# Designing a nanobody against Acidianus Rpo8

## The starting design

The starting design is a 124-residue nanobody (VHH) modeled against Rpo8, a subunit of the DNA-directed RNA polymerase of Acidianus. All structures here are computed, so every effect on binding is a prediction and none is a measurement. Residues are numbered sequentially along each chain, not by an antibody scheme.

Target sequence: MQSNTTEFKEDGIVNSIEAGALRDLYIVKINTDNINISLDVTRQINIFNKDEKVTIIISRTRPNFTDNDFCGQGYIVTEKKSDHGYVTIISLYGLIVRIESQQSFINKYGFNIMDHVYFCAIKS

Starting nanobody: QVQLVESGGGLVQAGGSLRLSCAASGRIGNLYMMGWFRQAPGKEREFVAAIKWGSGITYYADSVKGRFTISRDNAKNTVYLQMNSLKPEDTAVYYCAAFLLYEEDDIDWLSDYWGQGTQVTVSS

The nanobody lies against a surface made mostly of strands. Its framework residues Phe37 and Phe47 cover the target's Tyr75 and Met114, while Arg45 and Trp114 meet the target's Tyr93. CDR1 reaches Val77 and Thr78 of Rpo8, CDR2 reaches Ile113 and Met114, and CDR3 spreads across Val77, Lys80, Ile89, Ser91, Ile96 and Arg98.

Each design adds substitutions to the template, meaning the best design so far, and is compared with it. Substituted positions always belong to the nanobody.

## Around the target's Thr78, Lys80 and Arg98

The first design is Tyr32His/Gly54Glu/Asp108Phe. Tyr32 rests on the target's Val77 and Thr78 and hydrogen-bonds to Thr78, while Gly54 has no lasting contact. Asp108 forms a salt bridge with the target's Lys80 and a backbone hydrogen bond to Arg98. Computed binding goes up, and this design becomes the template.

His32 keeps the hydrogen bond and packing with Thr78, and Glu54 stays clear of the target. Phe108 gives up the salt bridge and lies against Lys80 and Val87, and the nanobody's Leu101 now reaches Lys80 too. An aromatic ring may suit valine and the hydrocarbon stem of lysine better than a carboxylate does, but no substitution here is tested alone, so none can take the credit.

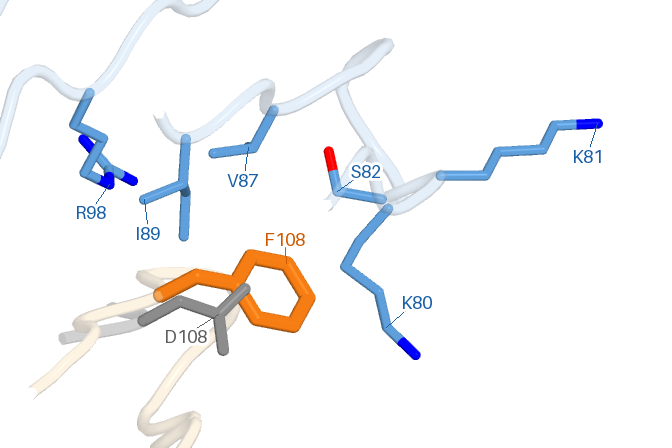
Asp108Phe near the target's Lys80, Val87, Ile89 and Arg98, with the old side chain in gray, the new one in orange and target residues in blue. These views use one predicted model apiece and draw its polar contacts as dashes; some don't hold up in repeat predictions, and the text doesn't count them.

Ile107Gln changes a CDR3 residue that has no steady hold on Rpo8 in this template. Computed binding stays about level, and the template is kept. Gln107 only grazes the target's Arg98 and Glu100, and the nanobody's Phe37 picks up Tyr93. Position 107 probably sits too near the edge for a polar side chain to add much.

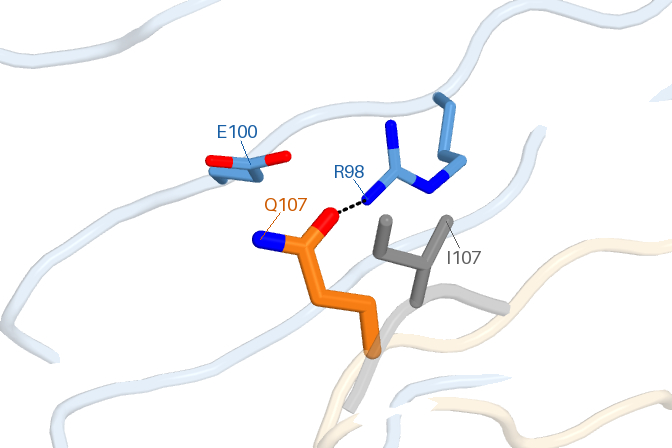
Ile107Gln beside the target's Arg98 and Glu100.

Leu101Met replaces a leucine that lies against the target's Thr78 and Lys80. Computed binding goes down, so Leu101 stays. Methionine still meets Lys80 but loses Thr78, which suggests that the branched leucine fills this spot better than a slim, flexible chain.

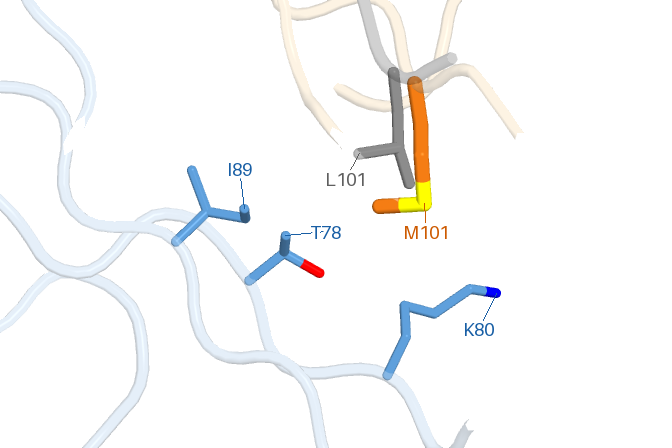
Leu101Met with the target's Thr78, Lys80 and Ile89.

## From the target's Val77 to Tyr93

Phe99Leu alters the CDR3 residue that sits on the target's Val77. Computed binding drops sharply, and the substitution is discarded. The variant has no reliable docked position, so its contacts cannot be read. Leucine is also hydrophobic, so the likely loss is the size and flat shape of the ring, which may both cover Val77 and support the loop.

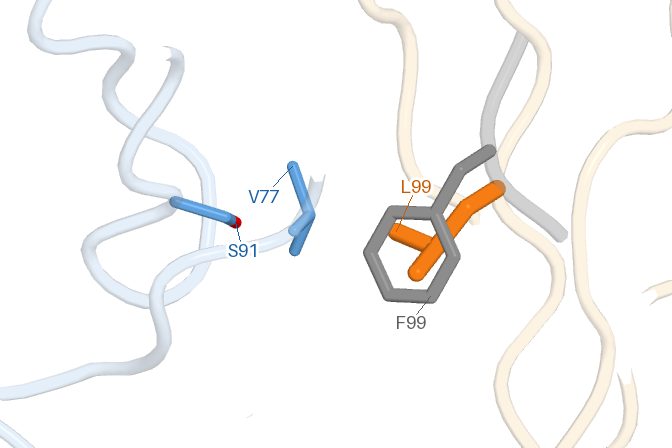
Phe99Leu near the target's Val77 and Ser91.

Asp112Leu removes a side chain that hydrogen-bonds to the target's Ser91 and to the backbone of Gly94. Computed binding rises, making this the new template.

Leu112 makes only light contact with Ser91 and Tyr93, but its neighbors shift. Phe108 gains the target's Ile89, Leu110 gains Ser91, and the nanobody's Asp106 no longer sits close to the like-charged Asp83 of Rpo8. One reading is that the hydrogen bonds did not repay the cost of partly burying a charge, and that CDR3 settles better without it.

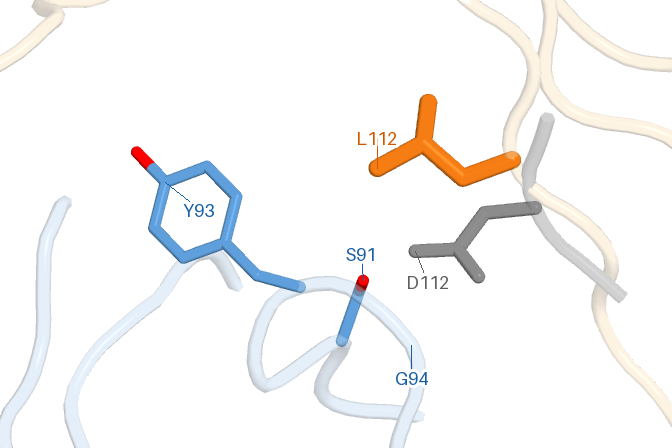
Asp112Leu with the target's Ser91, Tyr93 and Gly94.

Leu110Ile changes a residue nestled among the target's Val77, Ile89, Ser91 and Ile96. The result is a steep fall in computed binding, and the template keeps Leu110. No dependable pose emerges. Isoleucine has the same volume as leucine but branches next to the backbone, so this mostly hydrophobic patch, or the loop above it, appears sensitive to shape.

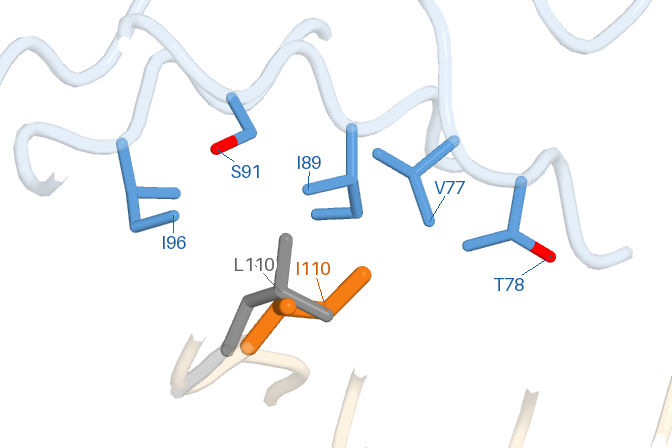
Leu110Ile among the target's Val77, Ile89, Ser91 and Ile96.

## The CDR3 stretch facing Ile96 and Arg98

In Glu104Ile/Ile107Thr/Trp109Thr, the original Glu104 has no stable contact, Ile107 now leans on the target's Arg98, and Trp109 lies against Ala21 and Arg98. Computed binding is essentially unchanged, and the template stands.

Ile104 remains away from the target, Thr107 brushes Arg98, and Thr109 brushes Ile96 and Arg98. The nanobody's Arg45 gains a backbone hydrogen bond with Tyr93, while Phe108 loses Ile89 and Leu110 loses Ser91. Gains and losses may be cancelling.

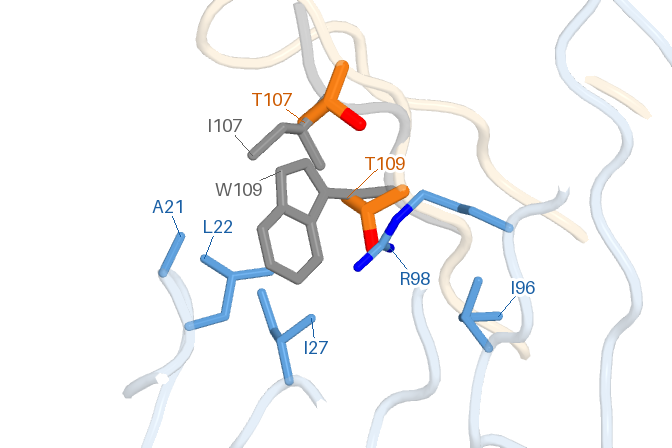
Trp109Thr and Ile107Thr near the target's Ala21, Ile27, Ile96 and Arg98.

Leu110Tyr puts a larger, aromatic residue where leucine meets the target's Val77, Ile89, Ser91 and Ile96. Computed binding goes down a long way, and the design is set aside. Again the complex cannot be placed with confidence. The ring and its hydroxyl probably do not fit, and together with the isoleucine result this points to a site closely matched to leucine.

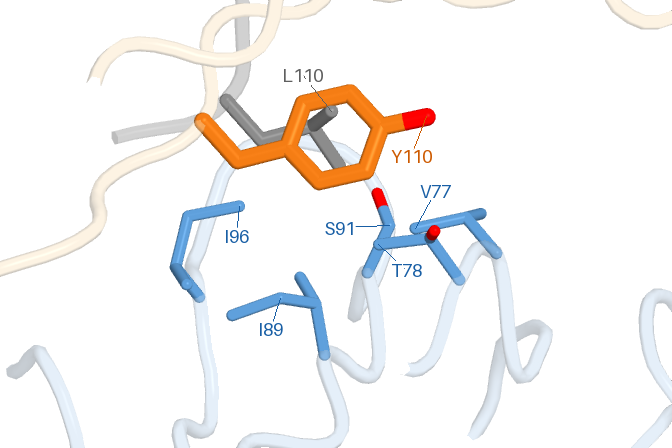
Leu110Tyr among the target's Val77, Ile89, Ser91 and Ile96.

Trp109Thr is next made alone, removing the ring that rests on the target's Ala21 and Arg98. Computed binding goes up, and the template now carries Thr109.

The threonine just skims Ile96 and Arg98, so new contacts do not explain the gain. Perhaps a small side chain lets the loop sit more easily than bulky tryptophan does. Since the same substitution brought no gain alongside Glu104Ile/Ile107Thr, one or both of those seem to offset it.

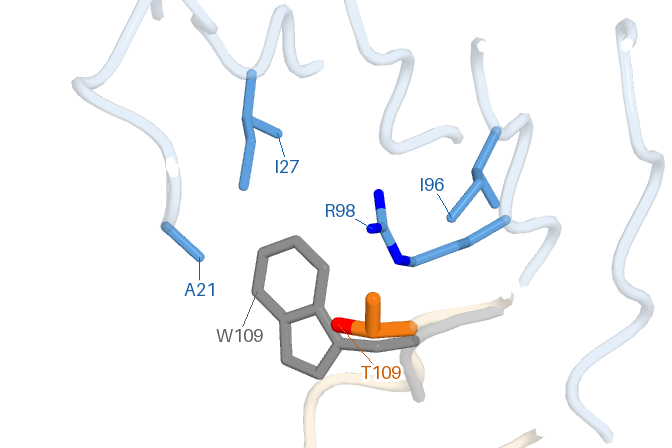
Trp109Thr with the target's Ala21, Ile27, Ile96 and Arg98.

## Loop positions in and around the interface

Gly29Glu/Glu104Ile/Asp105Gly changes CDR1 and CDR3 residues that have no persistent contact with Rpo8. Computed binding declines, and none of them is adopted. The new residues do not engage the target either, although Leu110 loses its contact with the target's Ser91. Adding or removing glycine can alter a loop's shape, so the effect may be indirect, but it cannot be assigned to one substitution.

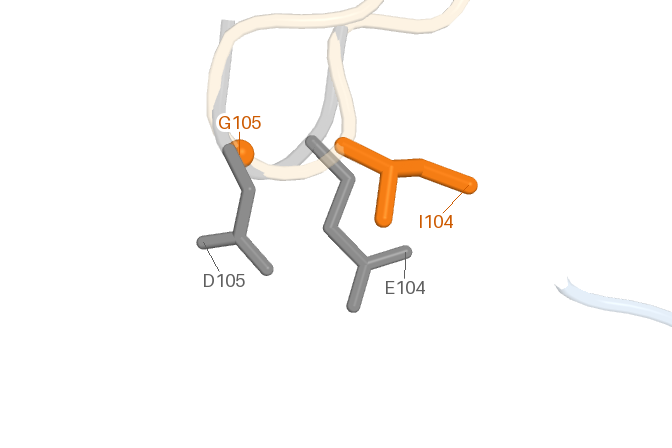
Glu104Ile and Asp105Gly, with no target residue near enough to be drawn.

Ala50Arg/Phe108Tyr/Leu112Phe enlarges residues in CDR2 and CDR3. Ala50 lightly touches the target's Met114, and Leu112 by now rests on Tyr93. Phe108 covers Lys80, Val87 and Ile89 and has a backbone hydrogen bond to Arg98. Computed binding falls heavily, leaving the template as it is.

The variant yields no trustworthy pose. A long, charged arginine beside Met114, a hydroxyl near Val87 and Ile89, or extra bulk at Tyr93 could each be responsible, and this design does not separate them.

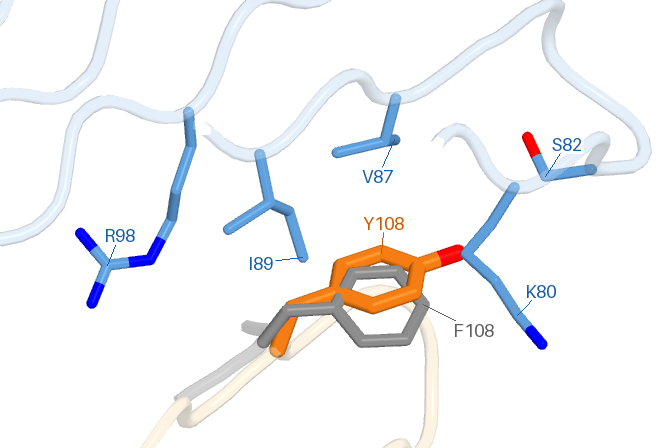
Phe108Tyr laid onto the earlier design's pose, near the target's Lys80, Val87, Ile89 and Arg98.

Ile57Ser swaps out a CDR2 residue that makes no regular contact with Rpo8. Computed binding barely moves, and Ile57 is retained. Serine is equally out of reach, which probably explains why the change in size and polarity matters so little.

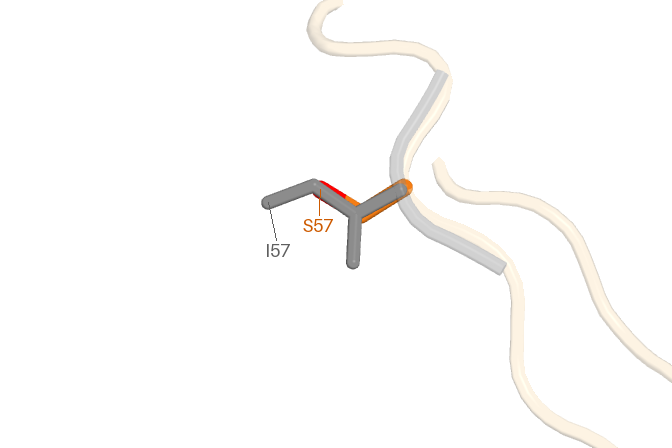
Ile57Ser, with no target residue within drawing distance.

Ile28Leu changes a CDR1 residue that also lies off the interface. There is no real shift in computed binding, so the template stays. Leu28 finds no contact either. Interchanging these isomers is costly at position 110 but seems harmless here, where there is no target surface to match.

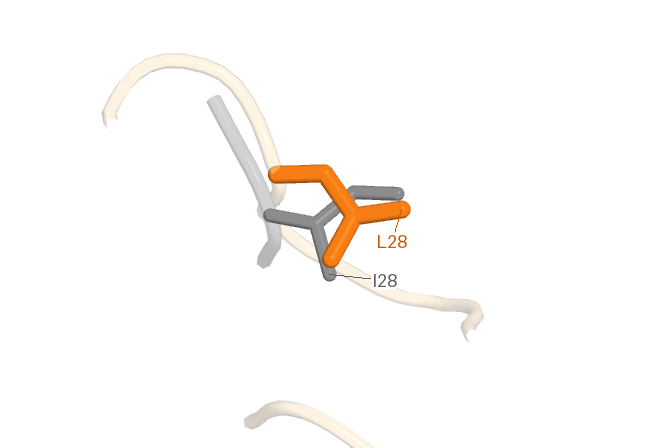
Ile28Leu, shown without target residues because none is close.

Phe108Thr/Thr109Glu/Leu110Ile rewrites a continuous stretch of CDR3. Phe108 contacts the target's Lys80, Val87, Ile89 and Arg98, Thr109 skims Ile96 and Arg98, and Leu110 sits among Val77, Ile89, Ser91 and Ile96. Computed binding goes down sharply, and the design is dropped.

No convincing complex forms in the model. Leu110Ile alone had a similarly large effect on an earlier template and could be enough to explain this. Losing the Phe108 ring may add to the damage, but neither that nor Glu109 can be judged separately.

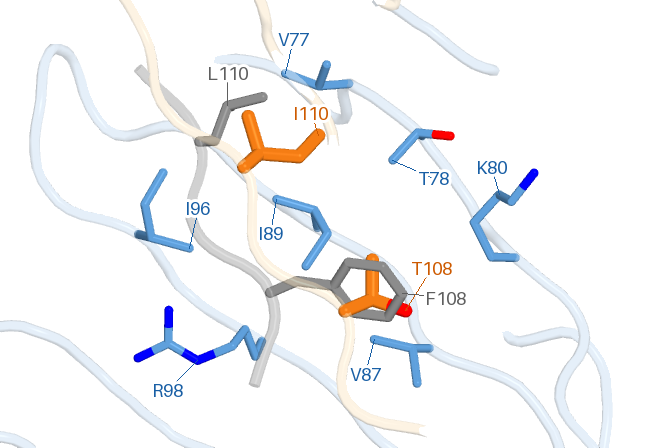
Leu110Ile and Phe108Thr near the target's Val77, Lys80, Val87, Ile89, Ile96 and Arg98.

Tyr102Ser removes a CDR3 ring that has no consistent contact with Rpo8. Computed binding holds roughly steady, and the template is unchanged. Ser102 does not reach the target either, so the ring appears to contribute little.

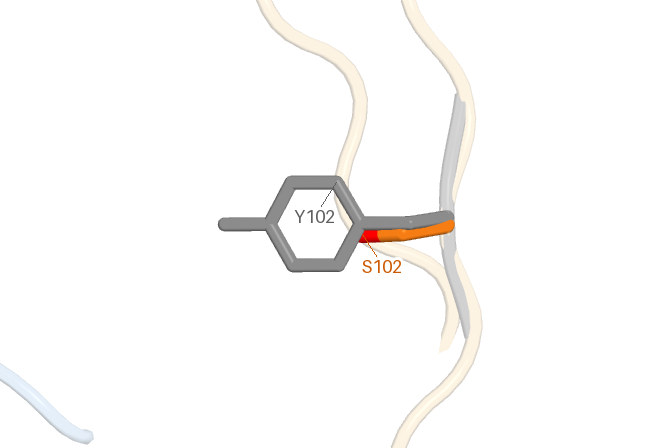
Tyr102Ser, with no target residue close enough to show.

## What Rpo8 wants from a binder

The best design is Tyr32His/Gly54Glu/Asp108Phe/Trp109Thr/Asp112Leu. Its computed binding is far above that of the starting design, and its interface is predicted with confidence.

Final nanobody: QVQLVESGGGLVQAGGSLRLSCAASGRIGNLHMMGWFRQAPGKEREFVAAIKWESGITYYADSVKGRFTISRDNAKNTVYLQMNSLKPEDTAVYYCAAFLLYEEDDIFTLSLYWGQGTQVTVSS

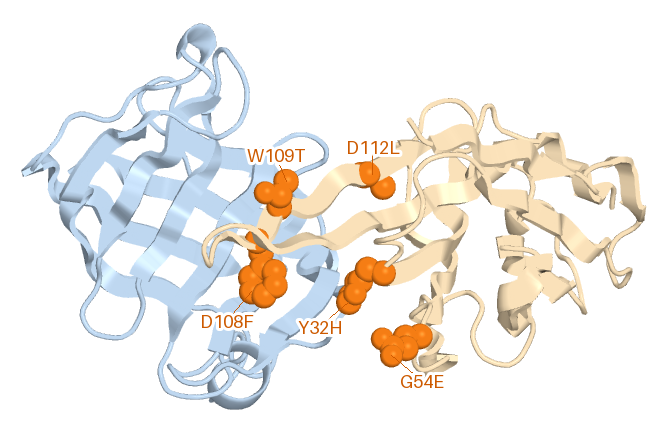
The whole final complex, with the target in pale blue, the nanobody in pale orange and the side chains that differ from the start as orange spheres.

The predictions favor a CDR3 that lays well-fitted hydrophobic side chains across the target's strands. The clearest needs are a phenylalanine at 99 over Val77 and a leucine at 110 among Val77, Ile89, Ser91 and Ile96. Leucine is preferred to methionine at 101 beside Lys80 and to aspartate at 112 beside Tyr93, and a small threonine is preferred to tryptophan at 109. Phe108 covers Lys80, Val87 and Ile89, and His32 hydrogen-bonds to Thr78, though neither is tested alone.

The rest of the modeled interface is not probed by substitution. The nanobody's Phe37 and Phe47 lie on the target's Tyr75; Met33, Phe47 and Tyr59 meet Met114; Tyr59 also meets Ile113; and Trp114 rests on Tyr93.

The predictions argue against shrinking Phe99, reshaping or enlarging Leu110, and enlarging positions 50, 108 and 112 together. Single substitutions at 28, 57, 102 and 107 make little computed difference, but several changes at once in the loops can lower predicted binding even where they do not touch the target.